Fitting a helical minibinder to the ribonuclease P protein

A protein surface that mixes hydrocarbon with charge poses a chemical problem: a binder must cover the nonpolar side chains without stranding charged groups away from water. The ribonuclease P protein component from Acidobacteriota offered such a site, with leucine, isoleucine and valine lying among lysine and arginine.

Target sequence: MPKSISLRKSQEFRTVYEKGKRLDGHFITVFVSPNHLDCHRLGITASRKVSLRAVDRNRLKRLIRETFRLSEIVVSSTEKRYDWVINVKRSLLKVKLADSLKDFQRLISCLAIEEESKTYQAGQEKP

Starting binder, 87 residues: NKMEEIEKLFKKARKEVKKDKKVSRILDALIEIAQDIEEKGGSSSEDVEILESFVQGLIKYIRKMRDSRRKEKALELLEEILEKLKQ

Here is the predicted structure of the unmutated complex.
């Protein structure tokens, strides 16, 4: 398994939080920033404000990893690769994979629309 | 009613691809989504777009598999679902 799938350093998380696009869902908040790598990377934050129990936080992280992995068949294909940071919300505690997939897909669709707009504007402005 | 037909087609496709864990897990989630839409009494345009996106992705993924009768049947079912979603 390529280790480049996971964000590991605090600075990498911070960069995505500061420079990334924020997409706010019902159960998660997604921050996404282009990277210059040949793969996507994923970081997941489940704070104690979501649950004081580590077993809950680990279960939610596993749920989000599975959501991300399954969603790759749907992720809009561009040649760009992204760093993703997903903050879980307390509402995720009460839902299953299907709800997480719906929420993530909704947000991915929003990202795809914005990327098309940026490409069009850039091409139009730079003759 | 339309969503009930789509749910039944998802279940048929699920049986055809039961050996593929990734596809199976996606189809199980899609069945649950269809059931939730039925309980709400109808689908929104957002619901349809979400289902279409996953079905289109599944079709692309399954086309890459080795040819088999089960692959062809699964693709047929998924194409039928996609057609119904666009109605």

All structures and binding effects here were model predictions, and none should be taken as an experimental finding.

The binder began with its second and third helices against the target. Its Ile26, Phe54, Leu58 and Tyr61 covered a nonpolar patch formed by target Leu70, Ile73, Val74 and Leu101, while its Arg25 and Glu46 made salt bridges to target Glu66 and Arg106.

The first step was K22L/E72R. Provided both replacements were present, the binder's hold was predicted to tighten, and the pair entered the working design. In the second helix, binder Lys22 had rested on target Leu70 with its charge near target Arg69. Leucine kept the Leu70 contact and presumably relieved the repulsion. Binder position 72 had no steady contact before or after, though its share in the gain could not be separated.

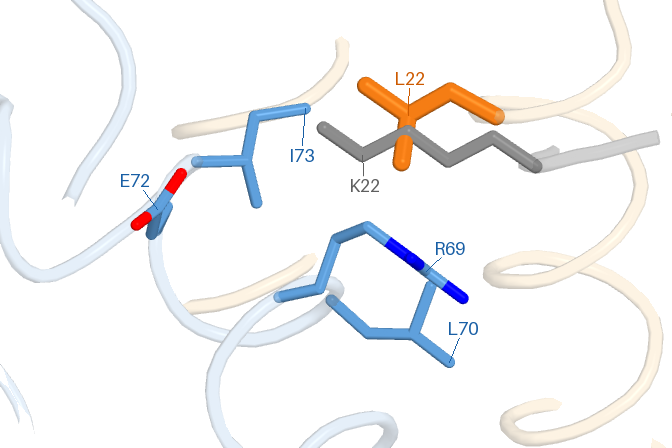
K22L beside target Arg69, Leu70 and Ile73, with the old side chain gray, the new one orange and target residues blue. Only one of the repeated predictions is pictured each time, with dashes for its possible hydrogen bonds; the discussion ignores those that don't recur across predictions.

Next came I50V/S53A, and the computed verdict was a gain. In the third helix, valine retained isoleucine's contacts with target Lys102 and Gln105, while alanine traded serine's hydrogen bond to Gln105 for simple packing. Alanine favors helices, and that hydrogen bond may have been worth little against competition from water. Both replacements were carried forward.

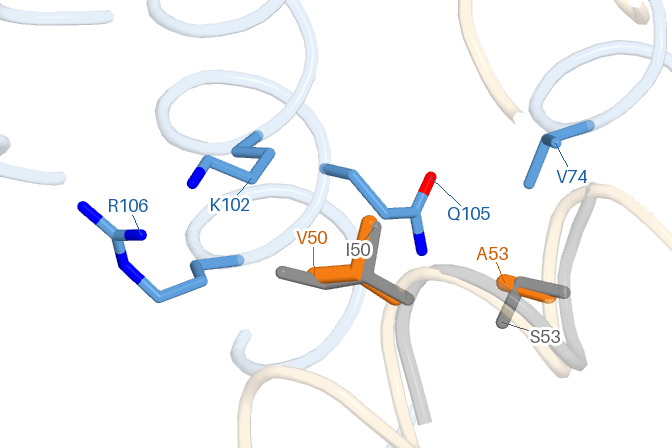
I50V/S53A with target Val74, Lys102, Gln105 and Arg106.

Compared with the working design, I26V/A29V/E46L ranked about equally for predicted binding and was not kept. Shortening binder residue 26 cost its contact with target Ile73, whereas Val29 reached target Leu97, Ala98 and Leu101, where alanine had only grazed Leu101. Leu46 lay against target Arg106 but could form no salt bridge. Gains and losses may have cancelled.

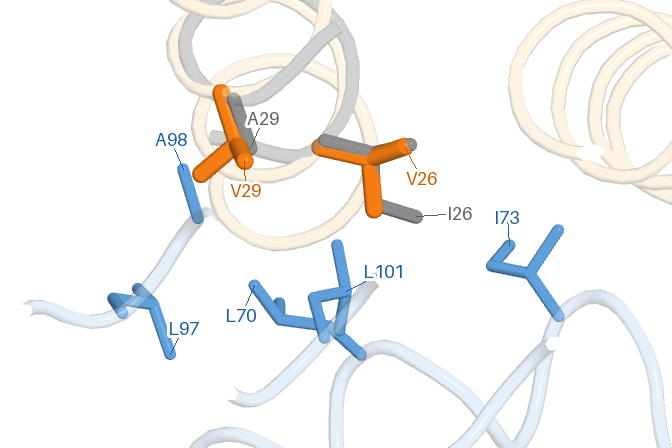
A29V/I26V with target Leu70, Ile73, Leu97, Ala98 and Leu101.

E46L/K86E was likely a wash, according to the model, and was set aside. Binder Leu46 again gave up the salt bridge while staying against target Arg106, and position 86 made no lasting contact in either form. The ion pair therefore looked dispensable.

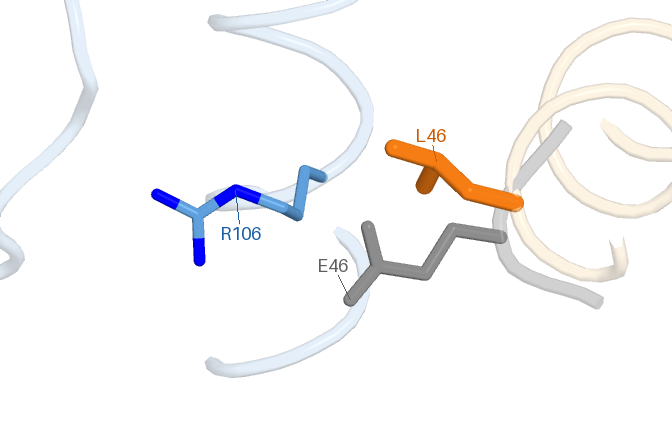
E46L beside target Arg106.

The predicted effect of E46D/L58M on binding was neutral, leaving the working design unchanged. The shorter Asp46 hardly reached target Arg106, again suggesting that the bridge mattered little. Flexible Met58 packed against target Ile73, as leucine had.

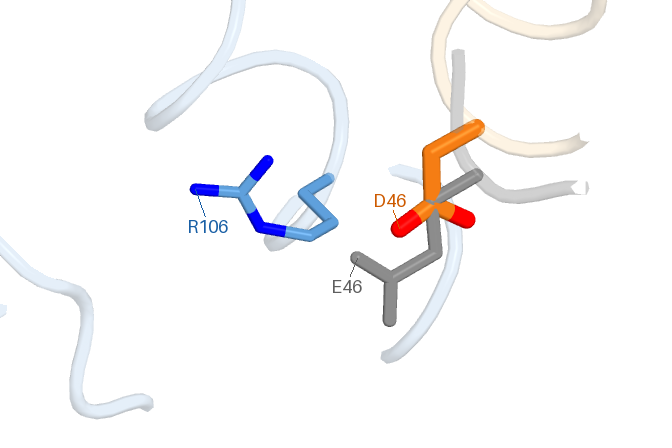
E46D beside target Arg106.

The L22M/I33V/K60I variant was predicted to bind far less strongly than the working design. Binder Met22 leaned on target Arg69, where leucine had only brushed Arg69 and Leu70. Val33 kept target Ala98 but lost Lys102, and neighboring binder Glu32 lost Ala98. Residue 60 skimmed target Ser77 either way. Thinner packing along the second helix may have contributed.

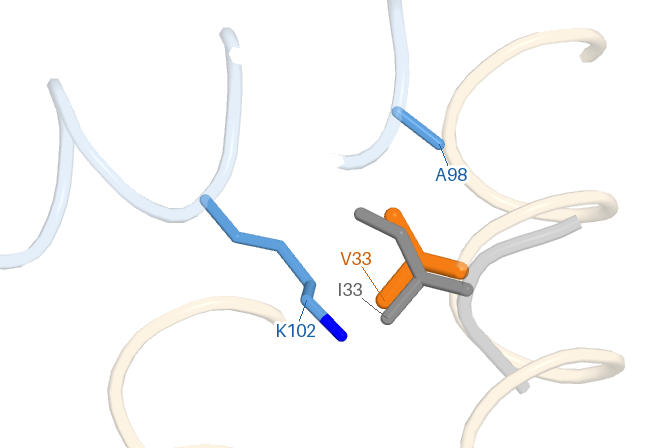
I33V with target Ala98 and Lys102.

With R25Y/I26W/F54I in place, the hold was expected to loosen greatly, and the model could not place the binder reliably. Binder Arg25 had paired with target Glu66, Ile26 had covered Leu70 and Ile73, and Phe54 had spanned Ser71, Ile73, Val74, Leu101 and Gln105. Losing the charge, adding a bulky indole or removing the broad ring could each have been responsible.

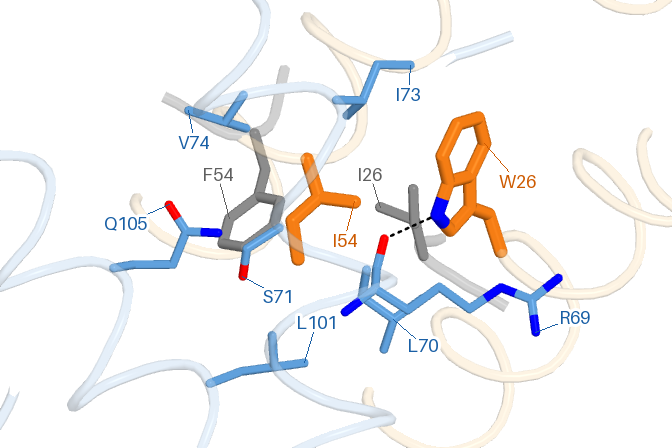
F54I/I26W with target Leu70, Ser71, Ile73, Val74, Leu101 and Gln105.

For E46R/G57N/L58F, the computed verdict was a large loss. Binder Arg46 no longer engaged target Arg106, as might be expected of like charges. Asn57 pressed on target Val74, where glycine had just grazed Ile73, and Phe58 stayed on Ile73. New salt bridges formed elsewhere, but binder Ile26 left target Leu70, and Val50 and Ala53 left Gln105, suggesting that the helices had shifted.

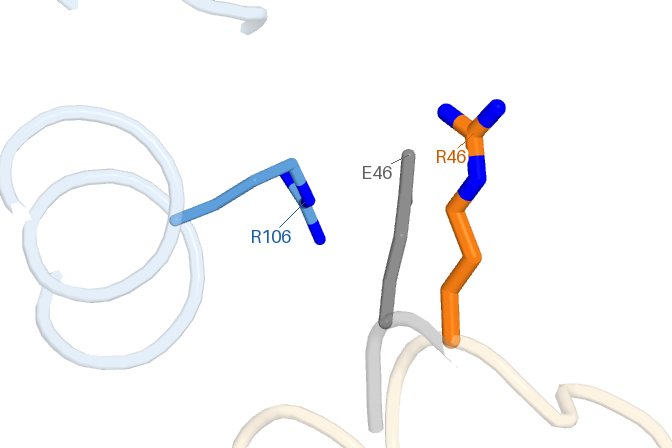
E46R beside target Arg106.

Against the working design, A29W/G57S ranked far lower for predicted binding, with no dependable arrangement of the complex. Binder Ala29 and Gly57 had lightly touched target Leu101 and Ile73, respectively. Small residues let helices approach closely, so enlarging either might have obstructed the fit.

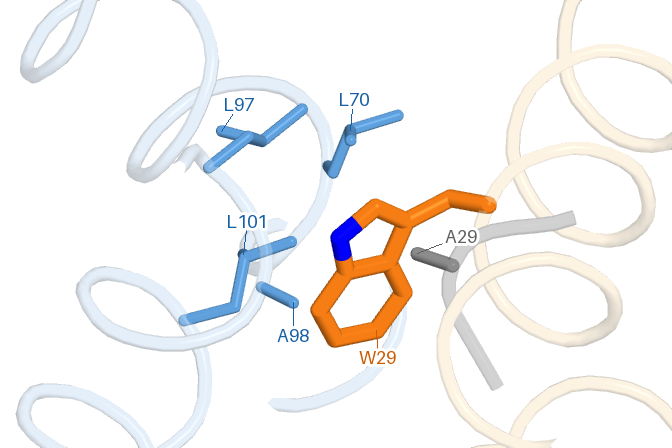
A29W with target Leu70, Leu97, Ala98 and Leu101.

I33L/F54Y was, by prediction, a major setback. Binder Tyr54 gained a hydrogen bond to target Ser71 but lost phenylalanine's contact with Ile73. Leu33 retained target Ala98 and lost Lys102, as valine had. The new hydrogen bond apparently did not repay the lost packing.

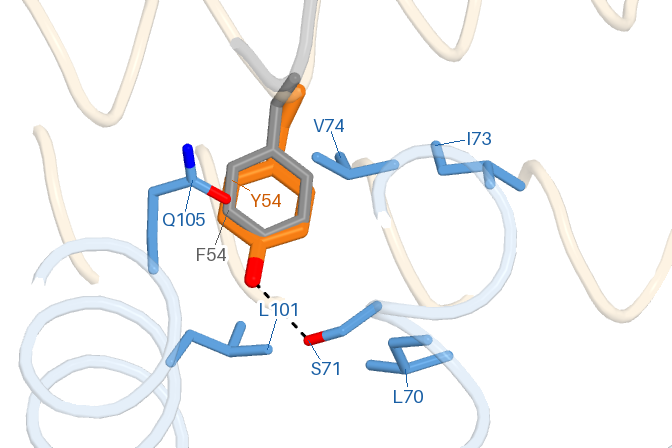
F54Y with target Ser71, Ile73, Val74, Leu101 and Gln105.

The modelled effect of A53S/F54M was strongly negative. Binder Met54 kept target Leu101 and Gln105 but gave up Ser71, Ile73 and Val74. Ser53 only brushed Val74 and Gln105, where alanine had packed against Gln105. A narrow, flexible chain seemed a poor substitute for the ring, although the serine may also have cost something.

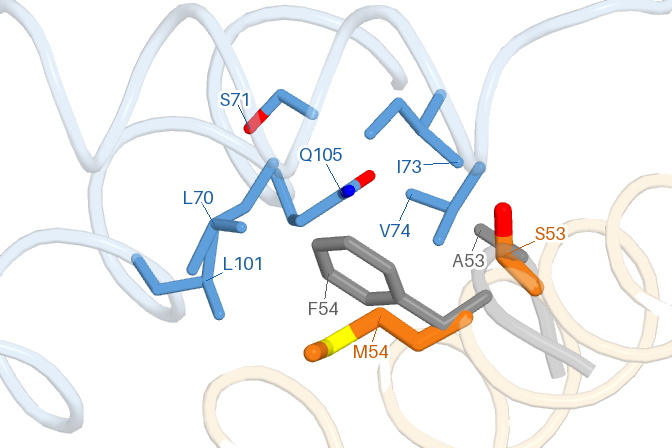
F54M/A53S with target Ser71, Ile73, Val74, Leu101 and Gln105.

The D36Y/F54Q variant was computed to bind far more weakly than the working design, and its placement was uncertain. Binder Asp36 had formed a salt bridge with target Lys96, albeit near the like-charged Asp99. Tyrosine removed that charge, while Gln54 offered a polar amide to a largely nonpolar patch.

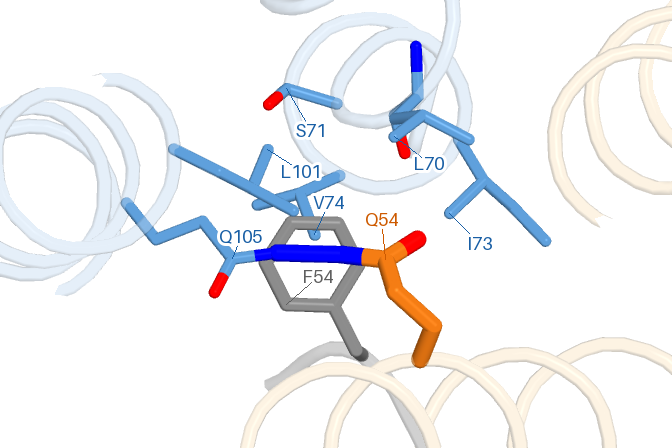
F54Q with target Leu70, Ile73, Val74 and Leu101.

Given A29S/E46P/G57F, the hold was predicted to loosen sharply, and no trustworthy complex emerged. In the binder, serine put a hydroxyl near target Leu101, proline removed the bridge to Arg106 and could have disturbed the third helix, and phenylalanine added bulk near Ile73. Like the other replacements of Gly57, it came with partners, so crowding remained an inference.

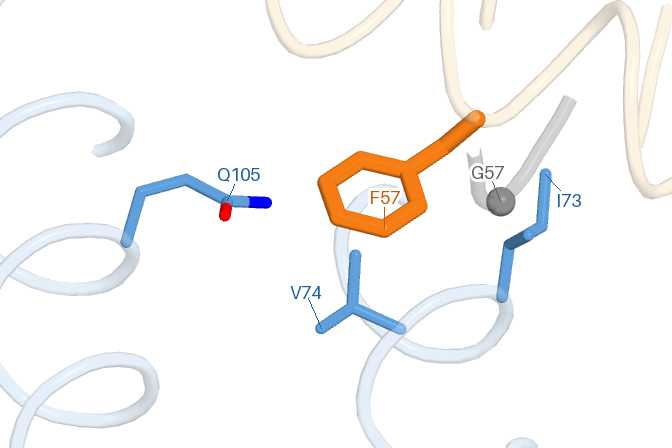
G57F with target Ile73, Val74 and Gln105.

A29L/V50N drew a computed verdict of heavy loss, again without a reliable binding position. Leucine may have been too long for the space between binder residue 29 and target Leu101. Asparagine, polar and a poor helix former, replaced the valine that had rested against target Lys102 and Gln105.

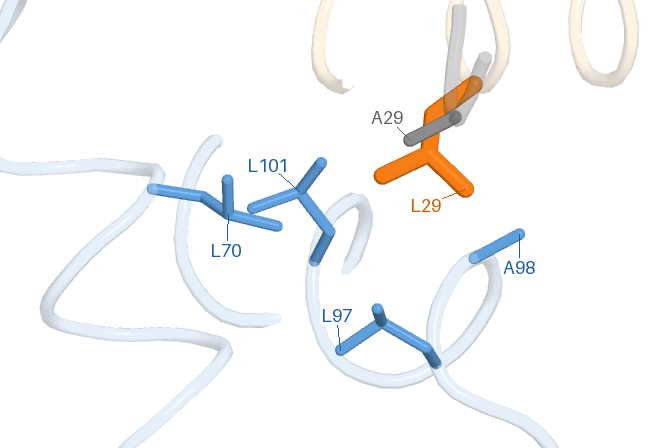
A29L with target Leu70, Leu97, Ala98 and Leu101.

L58F/K60I ranked far below the working design for predicted binding. Binder Phe58 still met target Ile73 and Ile60 still grazed Ser77, so the local contacts did not explain the drop. As in the earlier variant containing Phe58, binder Ala53 lost target Gln105 while Asp36 paired with Lys102, hinting at a similar shift.

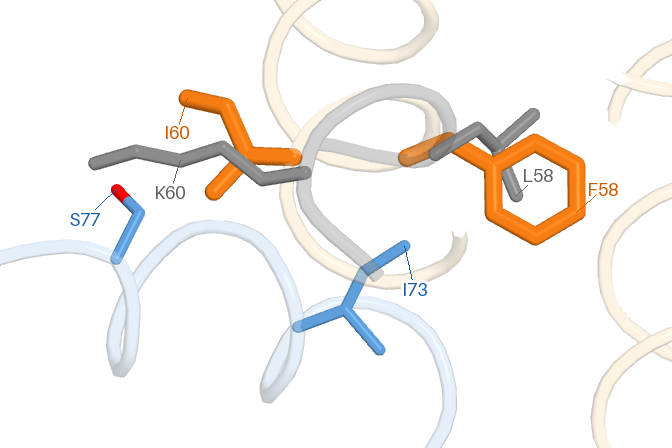
L58F/K60I with target Ile73 and Ser77.

A29V/K60R/D67P was likely an improvement, the model indicated, and became the working design. Binder Val29 packed on target Leu97 and Ala98, in place of alanine's faint touch on Leu101. Where lysine had barely reached target Ser77, Arg60 lay against it and donated a hydrogen bond to the backbone of Ile73. Position 67, in a binder loop, made no steady contact, though proline might have stiffened it. Since Val29 had also appeared in a neutral variant, no single replacement could claim the gain.

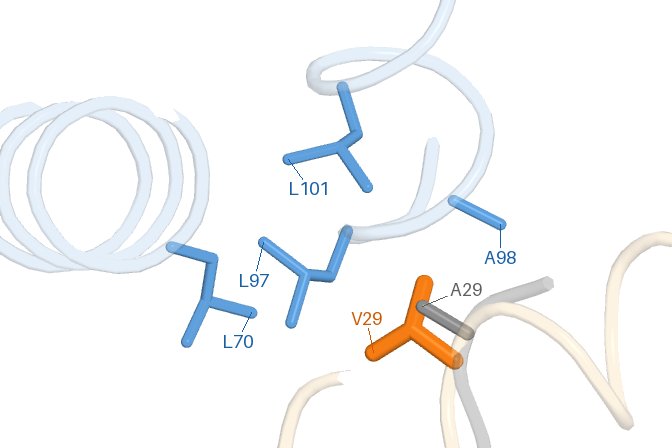
A29V with target Leu70, Leu97, Ala98 and Leu101.

This was the best design overall, carrying K22L/A29V/I50V/S53A/K60R/D67P/E72R. It was predicted to bind far better than the starting binder, with a confidently modelled interface.

Final sequence: NKMEEIEKLFKKARKEVKKDKLVSRILDVLIEIAQDIEEKGGSSSEDVEVLEAFVQGLIRYIRKMRPSRRKRKALELLEEILEKLKQ

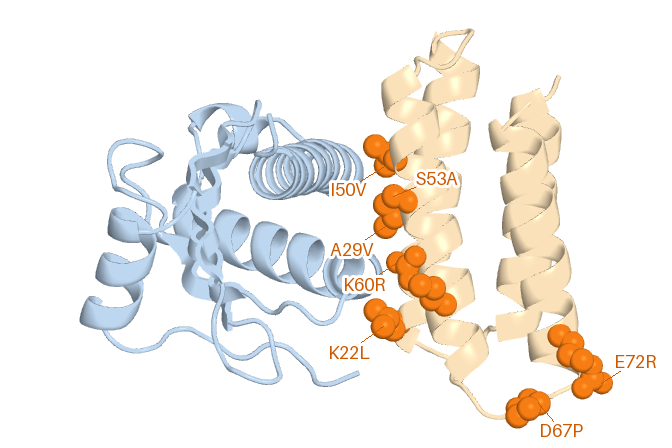
The final complex, with the target pale blue, the binder pale orange and side chains that differ from the start as orange spheres.

Although replacements were always tested in groups, the predictions favored a consistent arrangement. At the center, binder Phe54 covered target Ile73, Val74 and Leu101, flanked by Ile26, Tyr61 and leucine or methionine at 58. Compact nonpolar residues suited binder positions 29, 50 and 53, with glycine at 57 and isoleucine at 33. At the rim, the favored design had an uncharged residue at 22, Arg60 reaching the target backbone, and Arg25, Glu32, Asp36 and Asp47 facing opposite charges, while the Glu46 bridge appeared optional. The predictions disfavored variants that replaced Phe54, Gly57 or Ile33, put leucine, tryptophan or serine at 29, or introduced phenylalanine at 58, isoleucine at 60, or arginine or proline at 46.